# Nanobody design against adenosylmethionine decarboxylase

The target was adenosylmethionine decarboxylase from Bacteroidales, possibly a single domain of it.

Target sequence: MKHRFKGSHILAEFYGISNTNDDKDSLKLCLENCCEQARLTLMKFDHVVFPNGGYTAFALLAESHISIHTYPEYRSIFLDVFTCGDADTMKIIDLLSDYYQPEEKQIKVIERGNDNLNMQ

Starting nanobody, numbered sequentially along the chain: DVQLQASGGGSVQAGGSLRLSCVASQNILRLYAMGWYRQVPGSQRERVALIYRTRSKLAGSVEGRFTISRDNAKNSIYLQMNNLKPEDSAVYYCRAGGRGDYWGQGTQVTVSS

Structure prediction before any mutation:
């Protein structure tokens, strides 16, 4: 087994989203597609819907996670995607961008961990 | 503006098969979650099938009997309905969700015993 103490963490905001009230099943299919394309395993998924139709969603992956917080009043979404090892983290952002179709994105990429210490 | 055209309904005896088609006016299948819903008079529409990209979900009552699929070249989704039962009789609607909420006109499916 290859367990590397190295990962990529993307903090993103999507702006100008016309509909943030997508249903749970549609989002789950989207996240399953993201995981398939990025060769990740979706372990658990849940979300909590608020009175204004916004939601918080969390996908627990085998070695990773995806969180989504929607703000309908701002037509905006916070995204947090962390993947370990060789996973293509930016692909997940690109696929979520296809799903949400934002007018504008802000993205920060943070590299985490150092597996060189484990190879000594 | 997205328009959806559903077709393929009809009358069939129990145990039979039908294939419903839904053609979109624009090339939207990759971007939208698409679905089939059905409605019996006096009831709310119920989702029968949902598809997004390569992933799909069927309602428990039709799982194993119905299949949803898509053909991007024809800008269409399909509902293959096998081993039909009288309780499958309803008006069937296709829907494109996501950035909007678009519905096709219904197509009647009638299953006789």
């Amino acid at each position: 087994m290859k367990h590397r103490f190295k990962g990529s963490h993307i903090l993103a905001e999507f702006y100008g989203i016309s509909n943030t009230n997508d249903d749970k099943d549609s989002l789950k299919l989207c996240l399953e597609n993201c995981c398939e394309q990025a060769r990740l395993t979706l372990m658990k998924f849940d979300h909590v819907v608020f009175p204004n139709g916004g939601y918080t969603a969390f996908a627990l992956l085998a070695e990773s996670h995806i969180s989504i917080h929607t703000y309908p009043e701002y037509r905006s979404i916070f995204l947090d995607v962390f993947t370990c090892g060789d996973a293509d983290t930016m692909k997940i952002i690109d696929l979520l961008s296809d799903y949400y179709q934002p007018e504008e994105k802000q993205i920060k990429v943070i590299e985490r961990g150092n597996d060189n210490l484990n190879m000594q | 503006d997205v328009q959806l055209q559903a077709s393929g309904g009809g009358s069939v005896q129990a145990g039979g098969s039908l294939r419903l088609s839904c053609v979109a006016s624009q090339n939207i299948l990759r971007l939208y979650a698409m679905g089939w819903y059905r409605q019996v008079p006096g009831s709310q529409r119920e989702r029968v099938a949902l598809i997004y990209r390569t992933r799909s979900k069927l309602a428990g009552s039709v799982e194993g009997r119905f299949t949803i699929s898509r053909d991007n070249a024809k800008n269409s989704i399909y509902l293959q309905m096998n081993n039909l039962k009288p309780e499958d009789s309803a008006v069937y609607y296709c829907r494109a969700g996501g950035r909007g909420d678009y519905w096709g006109q219904g197509t009647q499916v009638t299953v006789s015993s």

All structures and binding effects described here are computational estimates that only experiments could confirm.

## Positions in CDR2 and CDR1

The first candidate replaced L with Y at position 58 in CDR2, where the leucine had no steady contact with the target. The modelled interface deteriorated sharply. Y58 made no steady contact either, but interactions shifted elsewhere. The binder's T54 lost its hydrogen bond to the target's E36, while its A33, R95 and G100 picked up the target's S26, D23 and N19, respectively. The larger ring may have disturbed CDR2 indirectly, though the contacts do not explain so large a penalty.

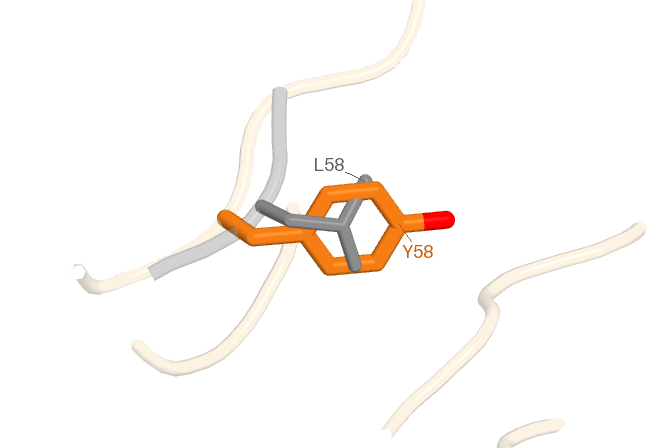
L to Y at position 58, with the old side chain in gray and the new one in orange; target residues, blue in these close-ups, are too distant to appear here. Here and below, any dashes link polar atoms that lie close in one sampled model; the text follows the consensus of the predictions, so the two can differ.

In CDR1, L was changed to F at position 31. The leucine had only grazed the target's D98 and Q101. This candidate was expected to be a stronger binder and became the current lead. F31 rested against both residues, probably because its broad, flat ring filled space that the leucine had left open.

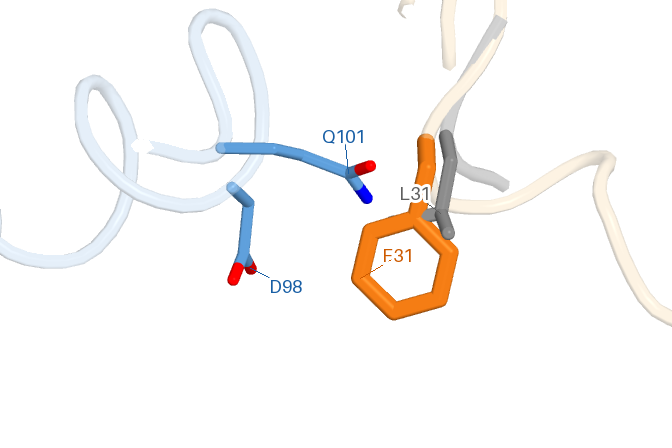
L to F at position 31, shown with the target's D98 and Q101.

## Around the target's Q101 and D25

Next came R to Y at position 99 in CDR3, where the arginine lay against the target's Q101 and hydrogen-bonded to it. The calculation disfavored the replacement. The tyrosine leaned on the target's S18 instead, and the backbone of binder G98 lost its hydrogen bond to the target's N19. A rigid, neutral ring may suit this polar loop surface less well than a flexible, positively charged side chain.

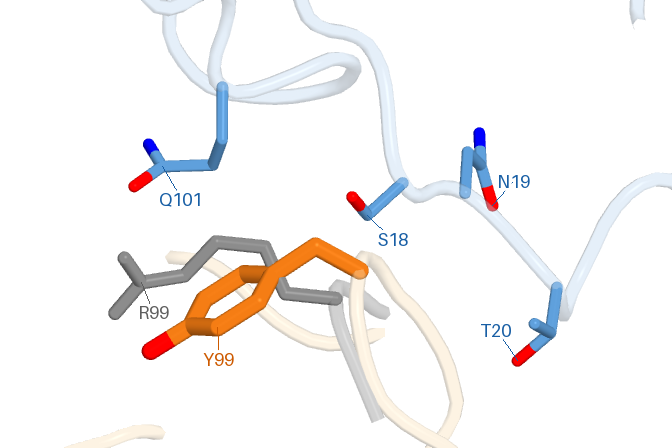
R to Y at position 99, shown with the target's S18, N19, T20 and Q101.

L to E at position 50 altered a CDR2 residue that sat against the target's helical D25, S26 and L29. The candidate was expected to be a much weaker binder, and the model could not place it reliably on the target. There were therefore no new contacts to interpret. Glutamate would plausibly both remove the hydrophobic match with L29 and bring a negative charge close to D25.

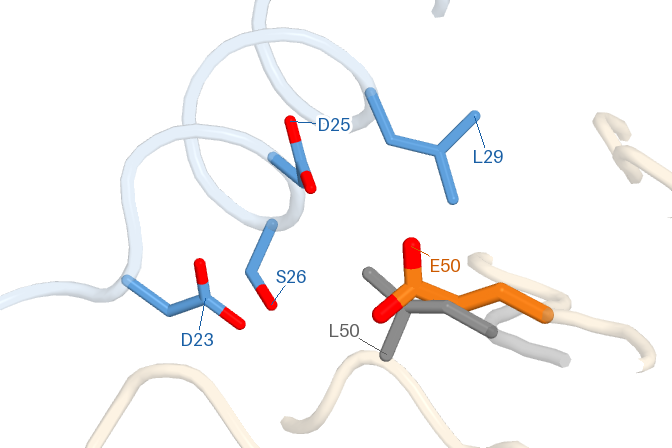
L to E at position 50, shown with the target's D23, D25, S26 and L29.

Another candidate changed R to K at position 99, again replacing the arginine that touched and hydrogen-bonded to the target's Q101. The modelled interface improved, and this became the current lead, carrying F31 and K99. The lysine stayed against Q101, while its backbone hydrogen-bonded to the target's S18. Nearby, the binder's R95 and G98 bonded to the backbone of the target's T20, and the backbone of G97 bonded to the target's N21. Binder G98 gave up the target's N19, and binder Y52 lost touch with the target's N33. Lysine may have let CDR3 settle more closely while keeping the positive charge that tyrosine lacked.

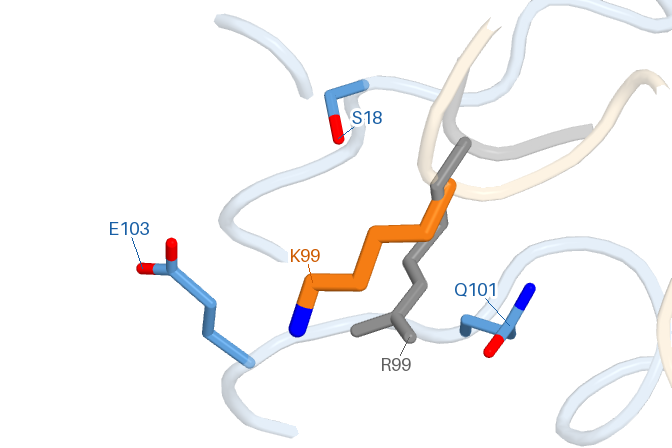
R to K at position 99, shown with the target's S18, Q101 and E103.

F to Y at position 31 added a hydroxyl to the ring resting on the target's D98 and Q101. A weaker binder was predicted. Y31 kept both contacts and the framework residue R47 gained packing against the target's D25, but the hydrogen bonds from binder R95, G97 and G98 to the target's T20 and N21 were lost. The penalty may thus have come from a shift in CDR3 more than from the ring's local fit.

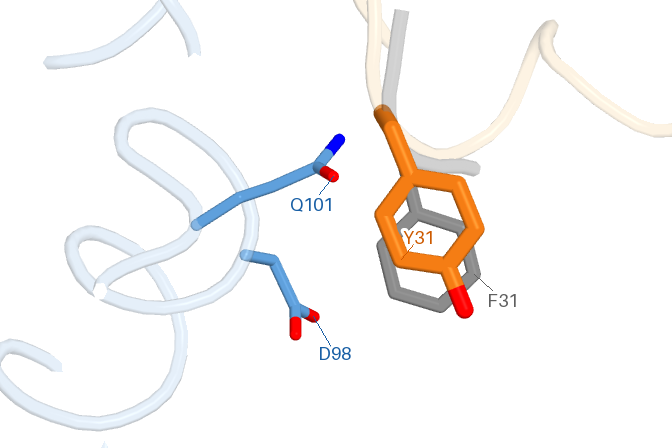
F to Y at position 31, shown with the target's D98 and Q101.

At position 57 in CDR2, K was replaced with I. The lysine had lain against the target's D25 and formed a salt bridge with it. The modelled interface was essentially unchanged in quality, so the current lead stayed. I57 touched the target's D25 and L29, and binder R47 also moved against D25. The added packing may have made up for the missing salt bridge.

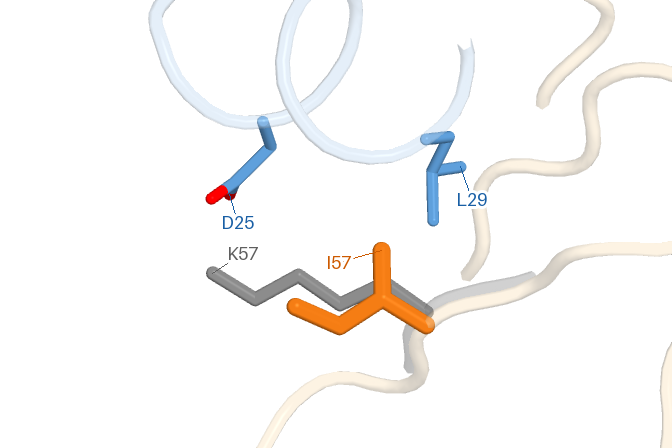
K to I at position 57, shown with the target's D25 and L29.

## Aromatic positions and CDR3

Y to H at position 32 changed a CDR1 residue that only brushed the target's N21 and Q101. The calculation strongly disfavored it. H32 met the target's D22 and Y99 in an altered pose, and the binder's A33, R47 and Y52 gained packing on the target's S26, D25 and N33, respectively. However, binder R30 lost its salt bridge to the target's D98, and F31 came away from D98 and Q101. Despite its light contact, the tyrosine may have held CDR1 in position for its neighbors.

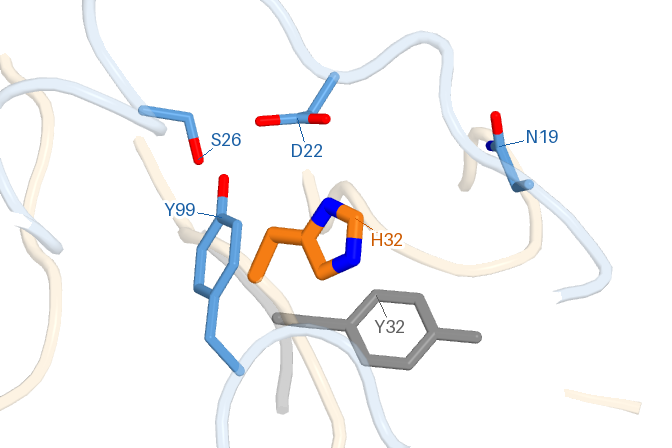
Y to H at position 32, with the old binder overlaid on the new pose, showing the target's N19, D22, S26 and Y99.

Y was then replaced with D at position 52 in CDR2, where the ring covered the target's L29, C30 and Y99. This candidate was expected to bind far more weakly. No dependable binding arrangement emerged. A short, charged side chain would probably leave this largely hydrophobic patch unfilled, and would be costly to bury there.

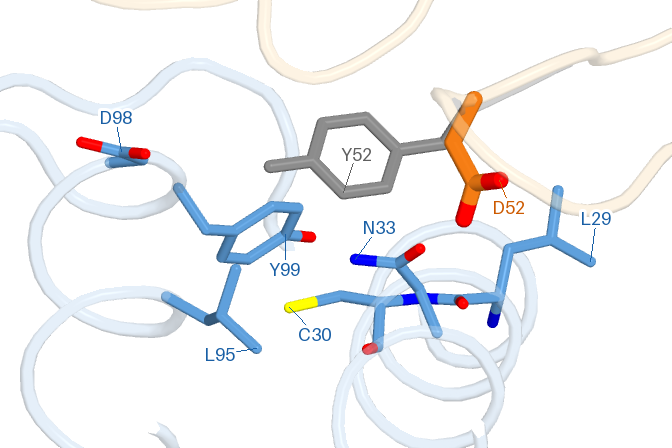
Y to D at position 52, overlaid on the earlier pose, with the target's L29, C30, N33, L95, D98 and Y99.

D to E at position 101 lengthened a CDR3 side chain that rested on the target's T20. The modelled interface deteriorated. E101 had no lasting contact, and the binder's R95, G97 and G98 lost their hydrogen bonds to the target's T20 and N21, although R47 gained packing on the target's D25. Since the charge was the same, the extra length probably unsettled the shape of CDR3.

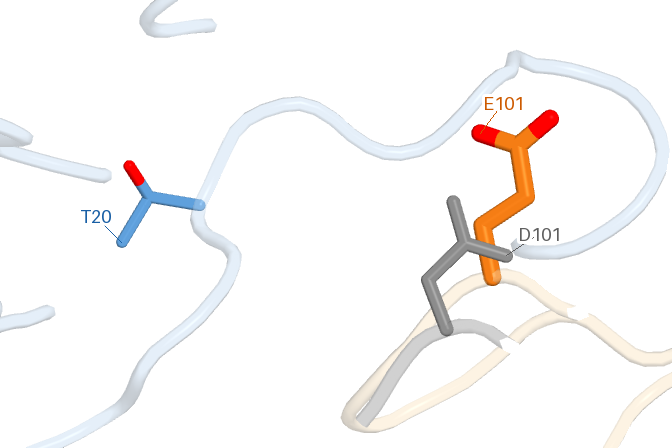
D to E at position 101, shown with the target's T20.

The following candidate carried Y to R at position 52, replacing the ring that lay across the target's L29, C30 and Y99. It was heavily disfavored by the calculation, which found no trustworthy placement for the binder. Together with the aspartate result, this suggested that the patch prefers an uncharged, ring-like surface to a charge of either sign.

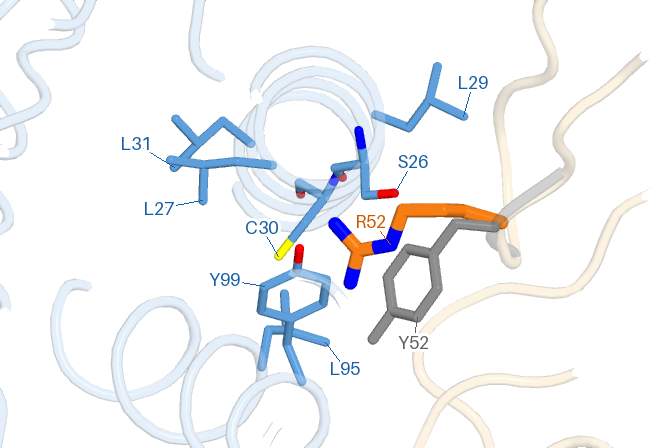
Y to R at position 52, overlaid on the earlier pose, with target residues including L29, C30, L95 and Y99.

G to F at position 98 put a side chain on a CDR3 glycine whose backbone hydrogen-bonded to the target's T20. The result was a much poorer modelled interface. F98 pressed against the target's N19, D22 and Y99, and binder Y52 regained the target's N33. In exchange, the binder's R95, G97 and K99 lost their hydrogen bonds to the target's T20, N21 and S18, respectively. Glycine's small size and flexibility probably allowed a close backbone approach that the ring prevented.

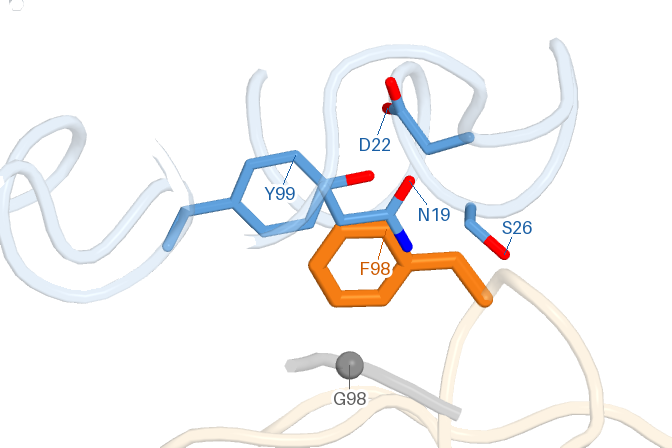
G to F at position 98, with the old binder overlaid on the new pose, showing the target's N19, D22, S26 and Y99.

Back in CDR1, F became R at position 31, where the ring packed against the target's D98 and Q101. Predicted binding was much weaker. R31 kept only Q101 and formed no salt bridge with the acidic D98. Binder K99 gained packing on the target's S18, while G97 lost its bond to the target's N21. This site seemed to reward a flat packing surface more than an opposite charge.

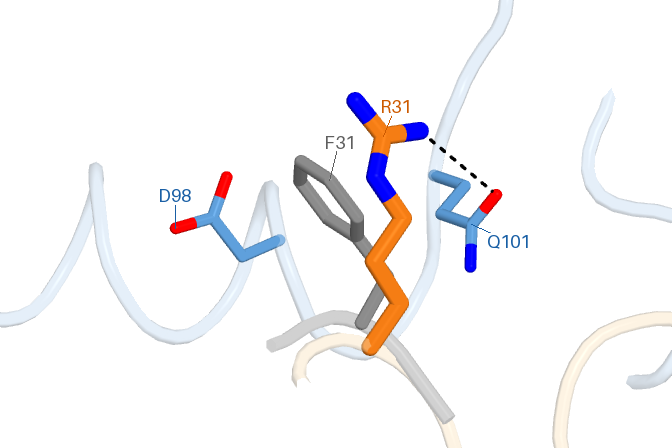
F to R at position 31, shown with the target's D98 and Q101.

G to Q at position 97 replaced a CDR3 glycine whose backbone hydrogen-bonded to the target's N21. The calculation favored this candidate, and it became the current lead, carrying F31, Q97 and K99. Q97 hydrogen-bonded to the target's D23 instead, while binder R95 and K99 lost their bonds to the target's T20 and S18. Glutamine's amide is a good donor for an aspartate, and that pairing may have outweighed the losses. The earlier CDR3 bonds were apparently not the only workable arrangement.

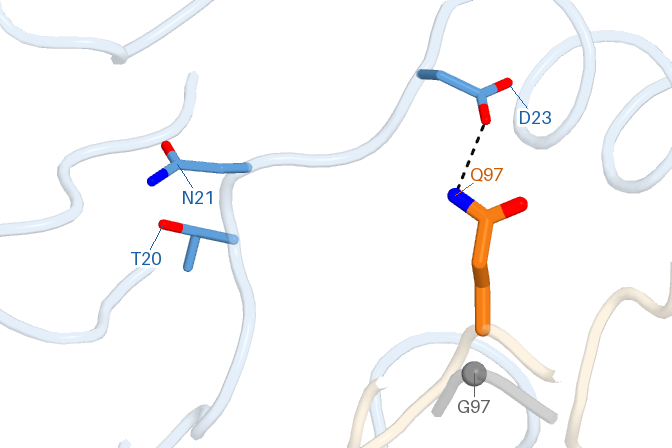
G to Q at position 97, shown with the target's T20, N21 and D23.

## The helical face and its edge

K to D at position 57 reversed the charge of the lysine that lay against the target's D25 in a salt bridge. The modelled interface deteriorated markedly. D57 sat close to D25, and new packing of binder R47 on that residue did not compensate. Because neutral isoleucine had been tolerated here, repulsion between the acids was a likelier cause than loss of the salt bridge alone.

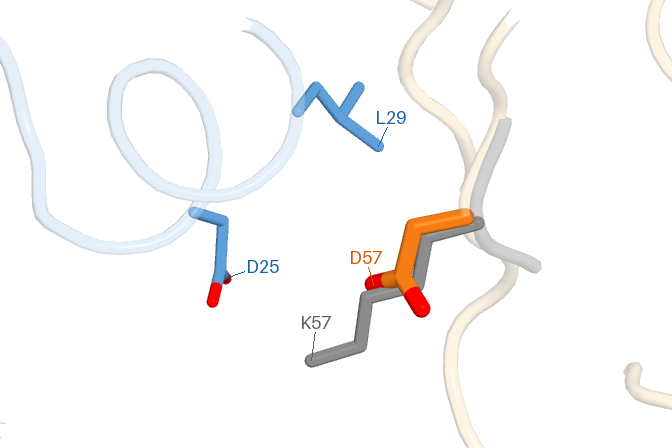
K to D at position 57, shown with the target's D25 and L29.

Y to R at position 52 was tried again, now with Q97 present and the tyrosine touching the target's L29, C30, N33 and Y99. Once more, a far weaker binder was expected. The model again failed to settle on a reliable complex, which supported the inference that this patch depends on the ring's packing in either background.

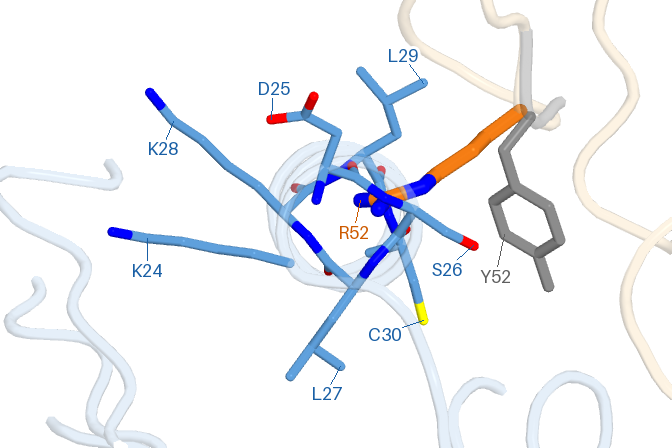
Y to R at position 52, overlaid on the earlier pose, with the target's residues K24 through C30.

T to P at position 54 replaced the CDR2 threonine that hydrogen-bonded to the target's E36. The calculation showed no clear preference, and the current lead was retained. P54 only skimmed the target's N33 and E36, and binder R55 lost its salt bridge to the target's E32. These polar contacts may contribute little if they are exposed to water, but the contacts alone do not explain the tolerance.

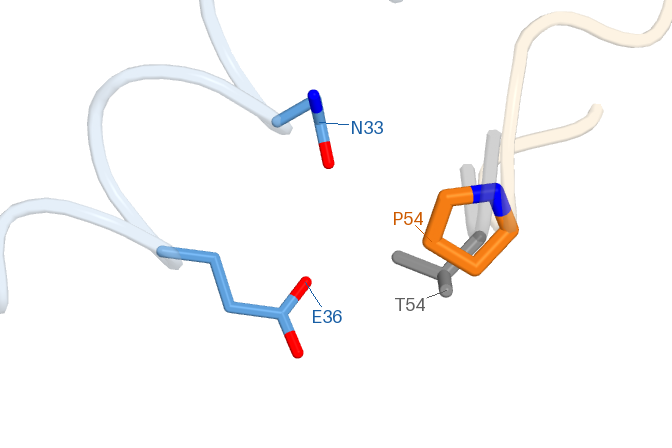
T to P at position 54, shown with the target's N33 and E36.

Also in CDR2, I was changed to H at position 51, which had only marginal contact with the target's L29. Predicted binding stayed about level, and the replacement was not kept. H51 was just as loosely in touch with L29, suggesting that this side chain has little direct role at the interface.

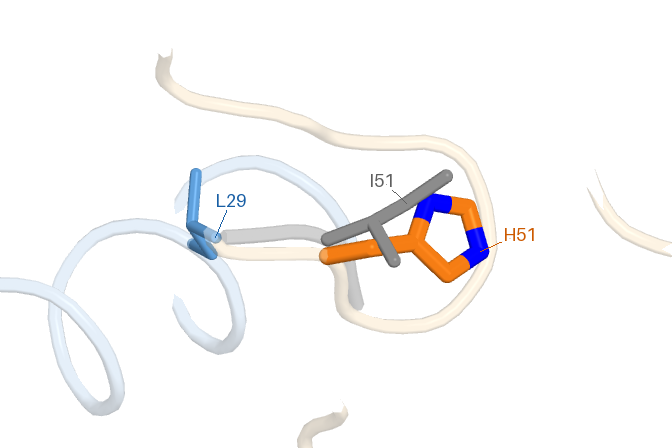
I to H at position 51, shown with the target's L29.

F to Y at position 31 was revisited with Q97 in place, the phenylalanine still lying against the target's D98 and Q101. This time the modelled interface held steady, and the current lead kept F31. Y31 preserved both contacts. Its earlier penalty may have depended on the CDR3 arrangement that Q97 had since altered, but the hydroxyl brought no predicted gain in either setting.

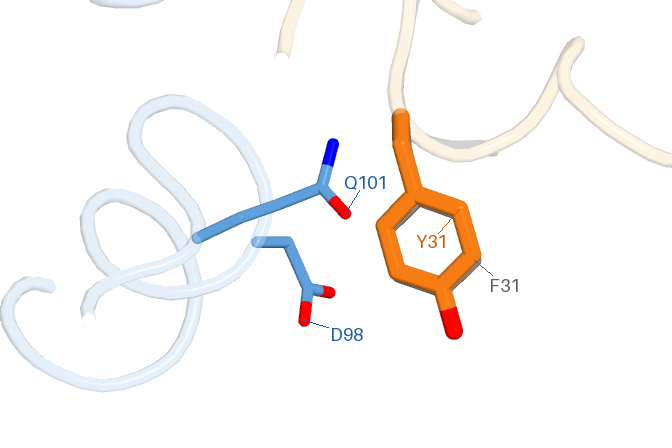
F to Y at position 31, again shown with the target's D98 and Q101.

## The assembled interface

The best design combined L to F at position 31, G to Q at position 97 and R to K at position 99. It had a confidently modelled interface and was expected to be a much stronger binder than the starting nanobody.

Final sequence: DVQLQASGGGSVQAGGSLRLSCVASQNILRFYAMGWYRQVPGSQRERVALIYRTRSKLAGSVEGRFTISRDNAKNSIYLQMNNLKPEDSAVYYCRAQGKGDYWGQGTQVTVSS

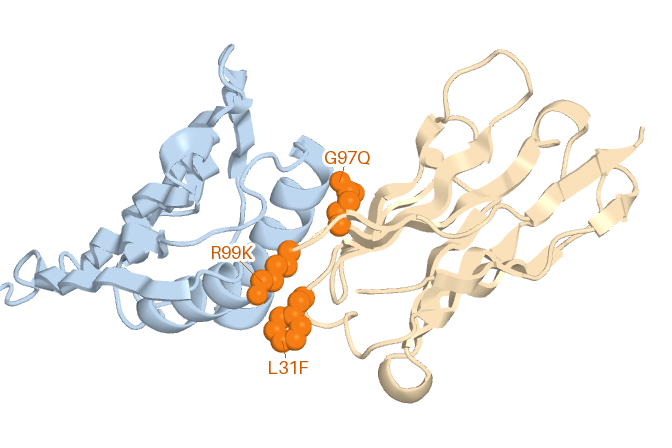
The whole final complex, with the target in pale blue, the binder in pale orange and the side chains that differ from the start as orange spheres.

The predictions favored a hydrophobic center in CDR2, with binder L50 against the target's D25, S26 and L29, and Y52 over its L29, C30, N33 and Y99. Around that center, basic binder residues met target acids: R47 paired with D23 and D25, K57 with D25, R55 with E32 and E36, and R30 and R53 with D98. Of these, only position 57 was varied, and it accepted a hydrophobic side chain. Positions 51 and 54 also tolerated the replacements tried.

In CDR1, the calculation preferred an aromatic ring at position 31 against the target's D98 and Q101, with phenylalanine the more dependable choice, and tyrosine at position 32. In CDR3, it favored glutamine at 97 to hydrogen-bond to the target's D23, glycine at 98 with its backbone bonded to the target's N19, and aspartate at 101. Lysine was preferred at 99, although it had no steady contact in the final model.

The predictions argued against acids at binder positions 50 and 57, a charge of either sign at 52, arginine at 31 and bulky rings at 98 or 99. They also warned against assuming that lightly contacting or noncontacting residues are free to change, since replacing Y32 or L58 greatly weakened the modelled interface.